# A nanobody against a cyanobacterial helix-turn-helix regulator

The starting design was a 118-residue nanobody (VHH) set against the C-terminal part of a helix-turn-helix transcriptional regulator from Cyanobacteriota.

Target sequence: MSSPYGLGRPKKFQPQETNSPLKKFRLAAKLTQEQLAQEIGVAVSTIRRWEKGQAEPTMTVAQMKSFCRAIKRDFEELPNSLLP

Starting design: EVQLVESGGGLVQPGRSLTLSCAASGFTVGDLLVGWYRQAPGKQRELVAAIMPKLLVYADSVKGRFTISRDNAKNSIYLQMNSLRPEDTALYYCAARIKRGGRSYRYWGQGTQVTVSS

The predicted pose of the binder on its target:
């Protein structure tokens, strides 16, 4: 059995979106990882890990409000998962 | 139809623990945004804890003491409340956000009372 189809993803126009819904929202808000980290109050490396799906984030309500304000979305607009 | 039923509330002494449960029916909690809110007399309803895949959110006042969790096999969510304080006294509601047709709908249970008093 070959695996040319097991790793292939027929994706059109989603190079950045297939990795992270969080990255998608950040880029739409025209923020760098550093700027988003400053808005939430976390380290830049934390944003990088979240966008790679390598860490499970925990936020306070205050941090979540800052995140939503920074990406210009209401909390109710967030997808059911922010990570890949 | 859609239903959320909270249980596990009661009267407890300060410093003790309680576990709240919320059984869902009419939909699957799955990968949804679900959470616990509370409302004390004369105050606005406030978010206590929320969970979605790979994201946990807690009110500042409860972080480190409360833990939200989900059991997909039982279609239920839980709130473990440790080190309870009189300020935690409130009616606790379970809520789930369901997205349909580009709109978000939030469903609520009827609530379970938690009273922390000596």
């Amino acid at each position: 059995m070959s695996s040319p189809y097991g790793l292939g993803r027929p994706k059109k126009f989603q190079p950045q979106e297939t990795n992270s819904p969080l990255k998608k929202f950040r880029l739409a808000a025209k923020l760098t990882q550093e700027q988003l980290a400053q808005e939430i109050g976390v380290a830049v490396s934390t944003i990088r890990r979240w966008e790679k799906g390598q860490a499970e984030p925990t936020m306070t309500v205050a941090q979540m409000k800052s995140f939503c304000r920074a990406i210009k979305r209401d909390f109710e607009e967030l997808p059911n998962s922010l990570l890949p | 139809e859609v239903q959320l039923v909270e249980s596990g509330g009661g009267l407890v002494q300060p410093g003790r623990s309680l576990t709240l449960s919320c059984a869902a029916s009419g939909f699957t909690v799955g990968d949804l945004l679900v959470g616990w809110y509370r409302q004390a007399p004369g105050k606005q309803r406030e978010l206590v804890a929320a969970i979605m895949p790979k994201l946990l959110v807690y009110a500042d006042s409860v972080k480190g003491r409360f833990t939200i969790s989900r059991d997909n096999a039982k279609n239920s969510i839980y709130l473990q409340m440790n080190s309870l304080r009189p300020e935690d006294t409130a009616l606790y509601y379970c809520a789930a956000r369901i997205k349909r047709g580009g709109r978000s709908y939030r469903y609520w249970g009827q609530g379970t009372q938690v009273t922390v008093s000596s």

Every structure and binding outcome here was computed, and none was measured. Numbering runs sequentially along each chain, and residues belong to the binder unless marked as the target's.

In CDR2, L56 and Y58 paired backbone to backbone with target P57, M59 and V61, along a short target strand. L33 of CDR1 lay against target F75. From CDR3, R97 and K99 reached the target's C-terminal loop, while R106 formed a salt bridge with target E76.

## Step 1: R97Y

Tyrosine replaced R97, which had hydrogen-bonded to target N80 and to the backbone of target F75, E76, L78 and P79. Against the starting baseline, R97Y was predicted to leave a poorer binder. No reliable pose emerged. Arginine can donate hydrogen bonds to several carbonyls at once, a role that tyrosine's single hydroxyl probably could not fill.

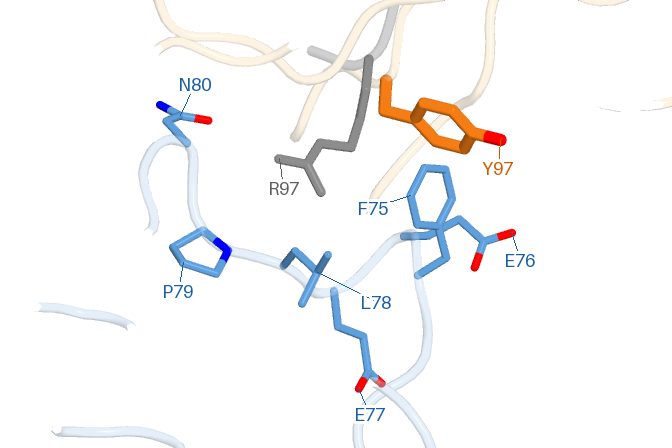
R97Y beside target F75 to N80, with the old side chain gray, the new one orange and target residues blue. Dashes in these pictures mark polar contacts in a single prediction; the description keeps to bonds found in a majority of the models.

## Step 2: R97Y and R106K

The same tyrosine was combined with lysine in place of R106, the salt-bridge partner of target E76. The pair was likely a setback. The binder's placement was uncertain, and keeping a positive charge at 106 apparently did not make up for losing R97.

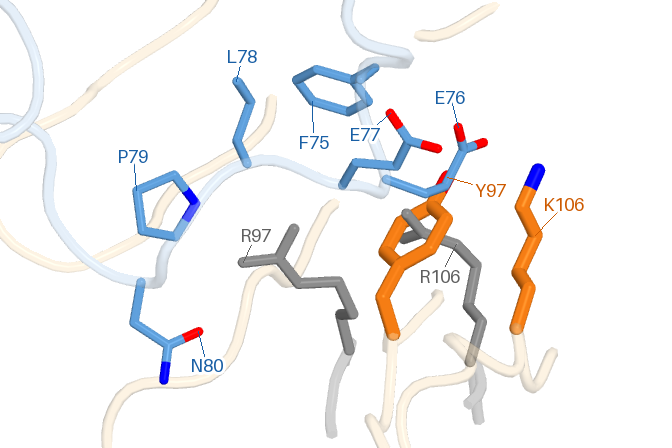
R97Y and R106K with target F75 to N80.

## Step 3: D31S and R97F

Serine replaced D31, a CDR1 residue that grazed target N80, and phenylalanine replaced the loop-binding R97. Together they were predicted to disfavor binding, so the start remained the baseline. New contacts could not be assigned. Phenylalanine's side chain donates no hydrogen bonds, which suggested the same difficulty as before, although D31S was not tested alone.

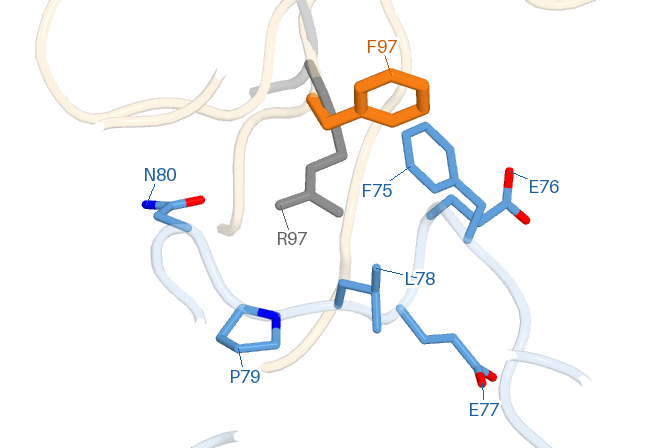
R97F with target F75 to N80.

## Step 4: K54G

Glycine replaced K54 in CDR2, removing a side chain that had rested on target E56 and L83. For this binder, K54G was predicted to help binding greatly, and it entered the baseline.

The G54 backbone hydrogen-bonded to target E56. Nearby, P53 gained a backbone-to-backbone hydrogen bond with target L82, and M52 settled against target L78 and L82. In exchange, L55 lost its packing against target P57 and M64, and D60 its hydrogen bond to target T60. Glycine is small and reaches backbone angles that other residues resist, so it may have let CDR2 fit the target loop more closely. That fit seemingly outweighed any attraction between the lysine and target E56.

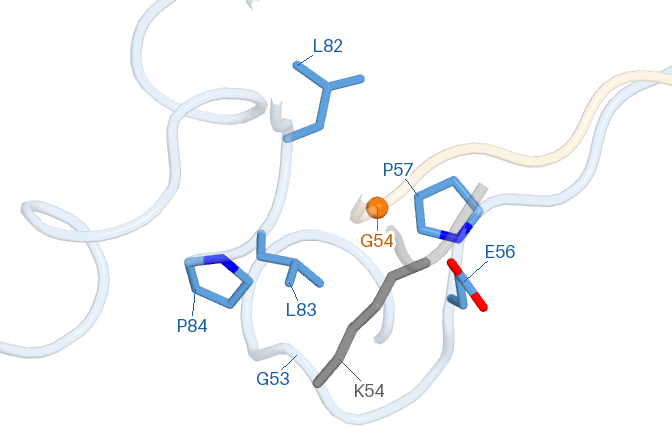
K54G with target E56, P57, L82 and L83.

## Step 5: L32F and P53R

L32, which brushed target N80, became phenylalanine. P53, which lay against target S81 and L83 and bonded to the target L82 backbone, became arginine. The computed verdict was affinity-neutral, and neither mutation was kept.

F32 packed against target N80, while R53 preserved the proline's contacts, plausibly because a backbone bond need not depend on the side chain. D60 gained hydrogen bonds to target T60 and A62, and K99 traded a bond to target L78 for one to target N80. These extra contacts brought no clear benefit.

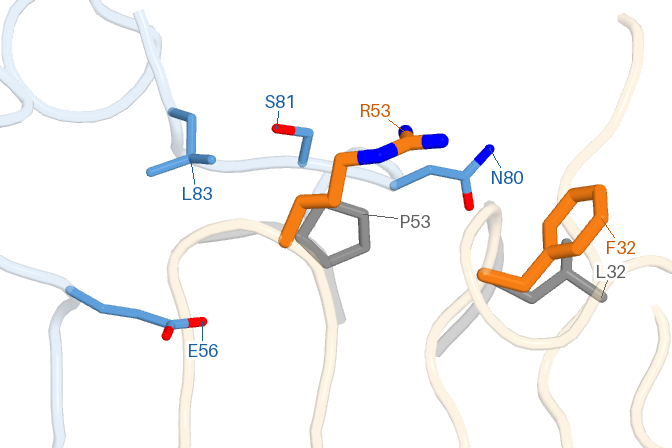
P53R and L32F with target E56, N80, S81 and L83.

## Step 6: M52L and R97D

Leucine replaced M52, which had touched target L78, N80 and L82, and aspartate replaced R97 at the same target loop. Against the baseline, the result was predicted to be a far poorer binder. It had no dependable pose. A short, negative side chain is badly matched to backbone carbonyls, so R97D was a plausible cause, though the leucine's share remained unknown.

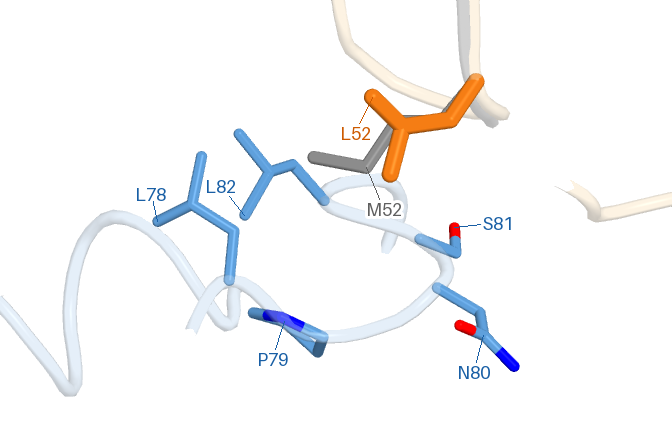
M52L with target L78 to L82.

## Step 7: S104T and R106K

In CDR3, threonine replaced S104, now only skimming target E76, and lysine replaced R106, salt-bridged to that glutamate. The pair was likely an improvement, and both joined K54G in the baseline.

K106 kept the salt bridge and also packed against target E76. T104 remained marginal, and M52 lost contact with target N80. Lysine may have fitted against the glutamate more snugly, but neither mutation was isolated, so the credit belonged to the pair.

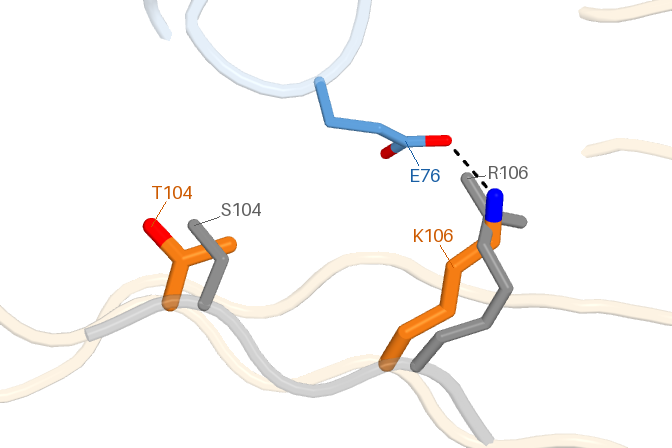
R106K and S104T with target E76.

## Step 8: G54K and R97Y

G54, whose backbone bonded to target E56, reverted to lysine. Tyrosine replaced R97, which now bonded to target N80 and the backbone of target E76, L78 and P79. These mutations were expected to disfavor binding strongly. No trustworthy complex was obtained, but each change ran against a preference already seen alone, in steps 4 and 1.

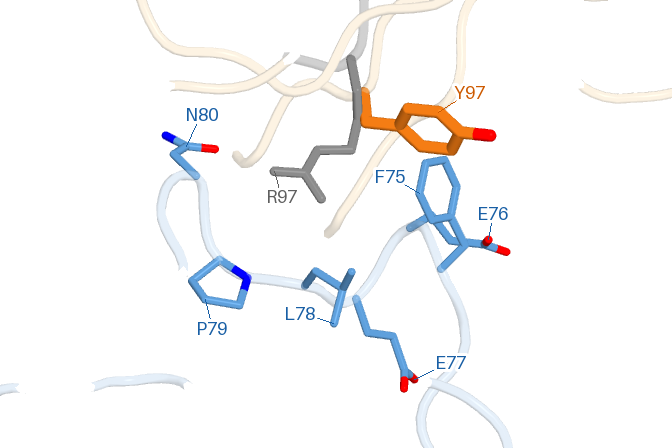
R97Y alongside target F75 to N80.

## Step 9: V34M and R97Y

V34 in CDR1, which had no steady target contact, became methionine, while the loop-binding R97 again became tyrosine. The combination was predicted to hinder binding severely.

Y97 lay against target E76 but made none of arginine's hydrogen bonds, supporting the reading of step 1. M34 made no steady contact either. K106 lost its salt bridge, and M52 exchanged target L82 for target N80 and S81, suggesting a disturbance beyond the mutated sites.

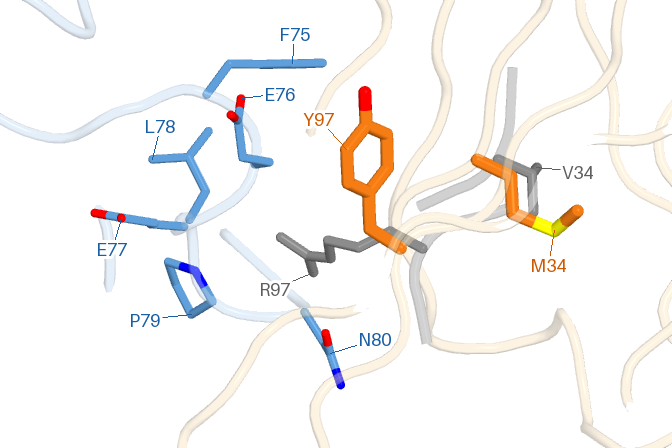
R97Y and V34M with target F75 to N80.

## Step 10: L33N

Asparagine replaced L33, the CDR1 leucine resting on target F75. The prediction marked L33N as strongly affinity-reducing. The binder could not be placed with confidence. Asparagine is near leucine in size but polar, so the likely cost was putting an amide where an aromatic ring had enjoyed a hydrophobic partner.

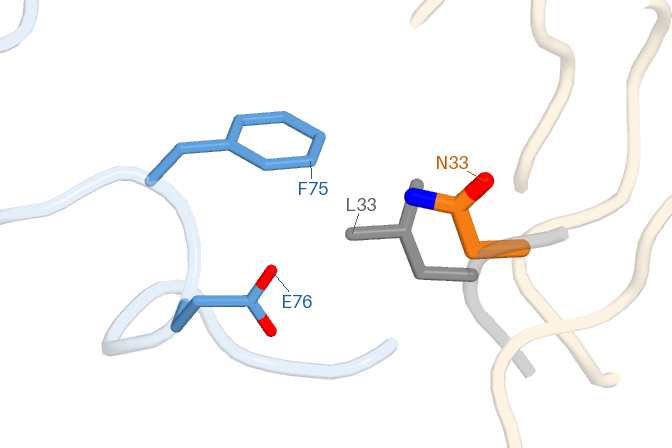
L33N with target F75 and E76.

## Step 11: L56V and V57W

Valine replaced L56, which had touched target T58 and paired with the backbone of target P57 and M59. Tryptophan replaced V57, nestled against target V61 and M64. Relative to the baseline, this was predicted to give a much poorer binder. The pose was unresolved. Tryptophan may have crowded the target helix and strained the adjacent strand pairing, though L56V could also have contributed.

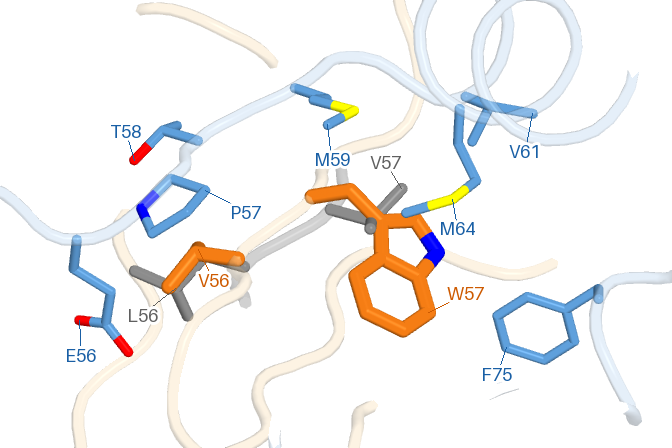
V57W and L56V with target P57, T58, M59, V61 and M64.

## Step 12: M52N and R97Y

M52, lying against target L78 and L82, became asparagine, and tyrosine replaced R97 at the target loop. This was likely a major setback. No contacts could be read reliably. Asparagine would suit the two leucines poorly, perhaps compounding the loss of arginine's hydrogen bonds.

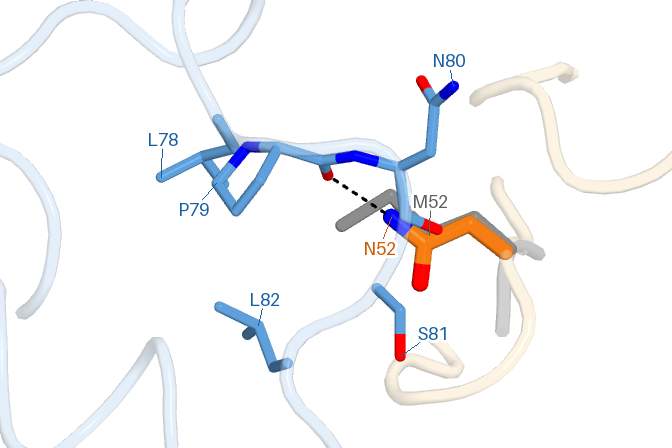
M52N with target L78 to L82.

## Step 13: L56W and R97K

The strand-pairing L56 became tryptophan, and the loop-binding R97 became lysine. These interface mutations were computed to disfavor binding heavily. No convincing pose remained. Lysine keeps the charge but lacks arginine's broad, flat array of donors, while tryptophan adds bulk beside target T58. Either could have been responsible.

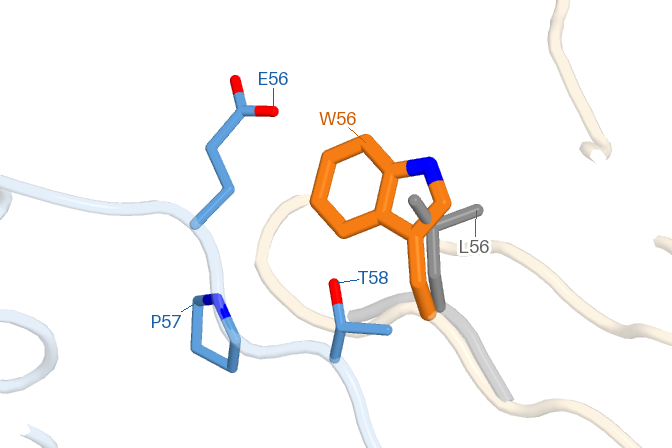
L56W with target E56, P57 and T58.

## Step 14: L56P and R97Y

Proline replaced L56, the backbone partner of target P57 and M59, and tyrosine replaced R97 at the target loop. The pair was predicted to hinder binding greatly. The geometry was uncertain, but proline has no backbone NH to donate, so it probably disrupted strand pairing on top of the cost of R97Y.

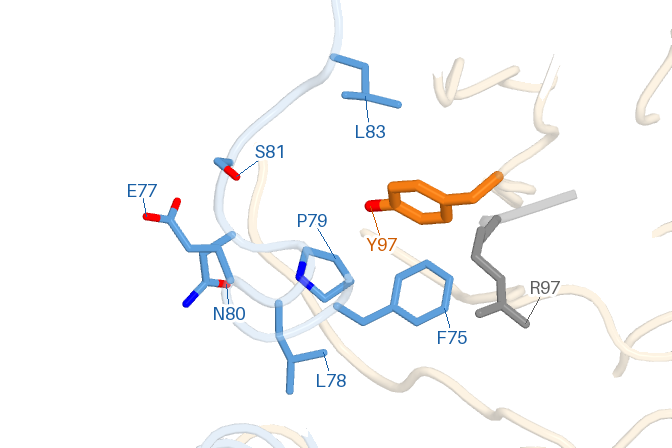
R97Y with target F75, E77 to S81, and L83.

## Step 15: D31G and L33K

In CDR1, D31, at the fringe of target N80, became glycine, and L33, against target F75, became lysine. The computed call was sharply affinity-reducing. The binder had no well-defined placement. As in step 10, a polar group beside the phenylalanine was a likely liability, although glycine might also have loosened CDR1.

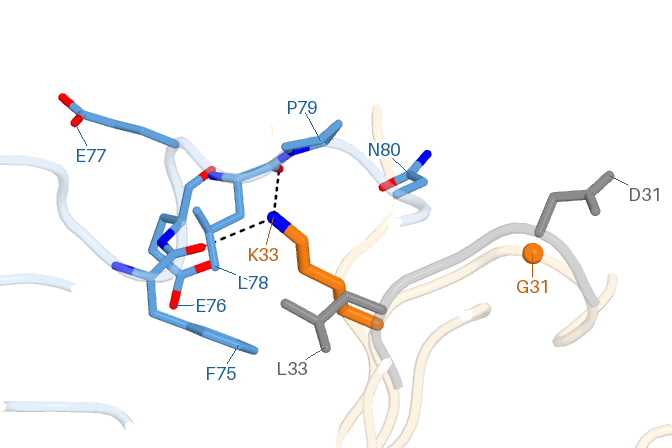
L33K and D31G with target F75 to N80.

## Step 16: V57T and T104N

Threonine replaced V57 against target V61 and M64, and asparagine replaced T104, which scarcely reached target E76. Compared with the baseline, the variant was expected to be a far poorer binder. No firm pose was found. Threonine nearly matches valine's shape but swaps a methyl for a hydroxyl, which may be costly to bury. T104N could not be excluded as a cause.

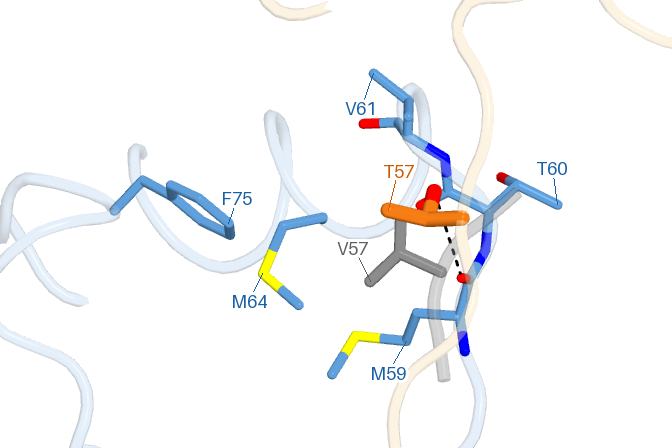
V57T with target M59, V61, M64 and F75.

## Step 17: D31E and R97Y

D31, in glancing contact with target N80, was lengthened to glutamate, and the loop-binding R97 became tyrosine. This was likely a setback.

E31 stayed peripheral, M52 regained target N80, and Y97 again leaned on target E76 without hydrogen-bonding to the loop. The K106 salt bridge survived, which may partly explain why the loss was smaller than in step 9.

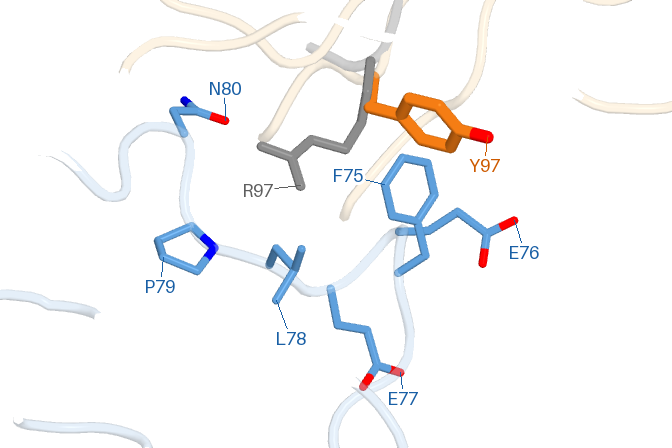
R97Y near target F75 to N80.

## Step 18: G54M and Y58N

Methionine replaced G54, bonded through its backbone to target E56. Asparagine replaced Y58, which had covered target T58 and paired with the backbone of target M59 and V61. The two CDR2 mutations were predicted to disfavor binding strongly. The complex was too uncertain to inspect. Methionine may have obstructed the fit as lysine seemed to, while asparagine offered less packing surface than tyrosine.

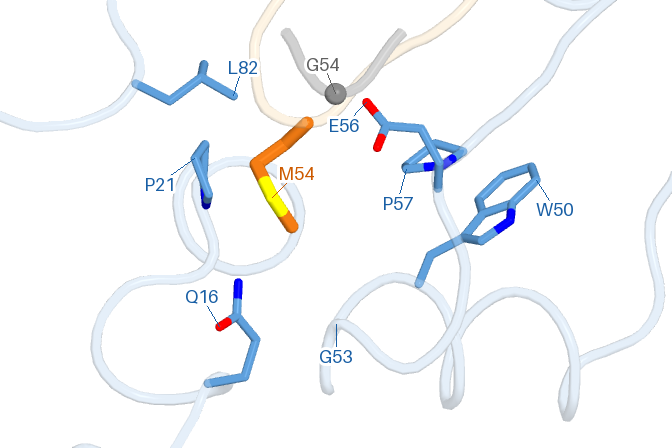
G54M with target W50, G53, E56, P57 and L82.

## Step 19: L33D and R97W

Aspartate replaced L33 beside target F75, and tryptophan replaced R97 at the target loop. For this binder, the pair was expected to hinder binding severely. No credible pose emerged. A charge against the aromatic ring and a bulky substitute for arginine both echoed earlier losses, though their effects could not be separated.

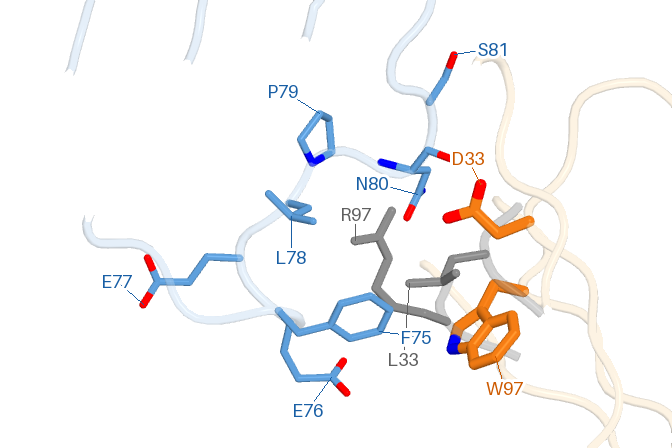
R97W and L33D with target F75 to S81.

## The best design and what the target favors

The best design came from step 7 and carried K54G, S104T and R106K. It was predicted to bind far better than the start, with a confidently modelled interface.

Final design: EVQLVESGGGLVQPGRSLTLSCAASGFTVGDLLVGWYRQAPGKQRELVAAIMPGLLVYADSVKGRFTISRDNAKNSIYLQMNSLRPEDTALYYCAARIKRGGRTYKYWGQGTQVTVSS

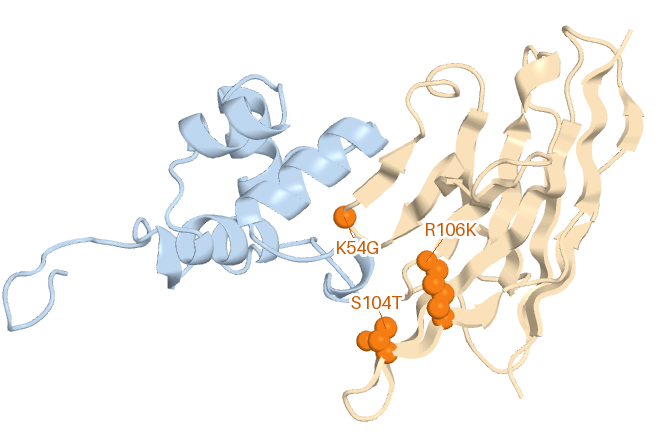
The final complex, with the target pale blue, the binder pale orange and side chains that differ from the start as orange spheres.

The predictions favored a binder that engaged the target's backbone in two places. Along the target strand, L56 and Y58 supplied the pairing. At the target's C-terminal loop, R97 supplied a fan of hydrogen bonds, and P53 bonded to target L82 once position 54 was glycine.

Around those bonds, the predictions favored moderately sized hydrophobic side chains: L33 on target F75, M52 on target L78 and L82, and V57 on target V61 and M64. Target E76 was best served by the positive K106, accompanied by T104.

The clearest things to avoid were replacing R97, restoring a long side chain at 54 and making 33 polar, each supported by a single-mutation comparison. Proline at 56, bulk at 56 or 57, and small polar residues at 52, 57 or 58 also looked unfavorable, although they appeared only in paired mutations.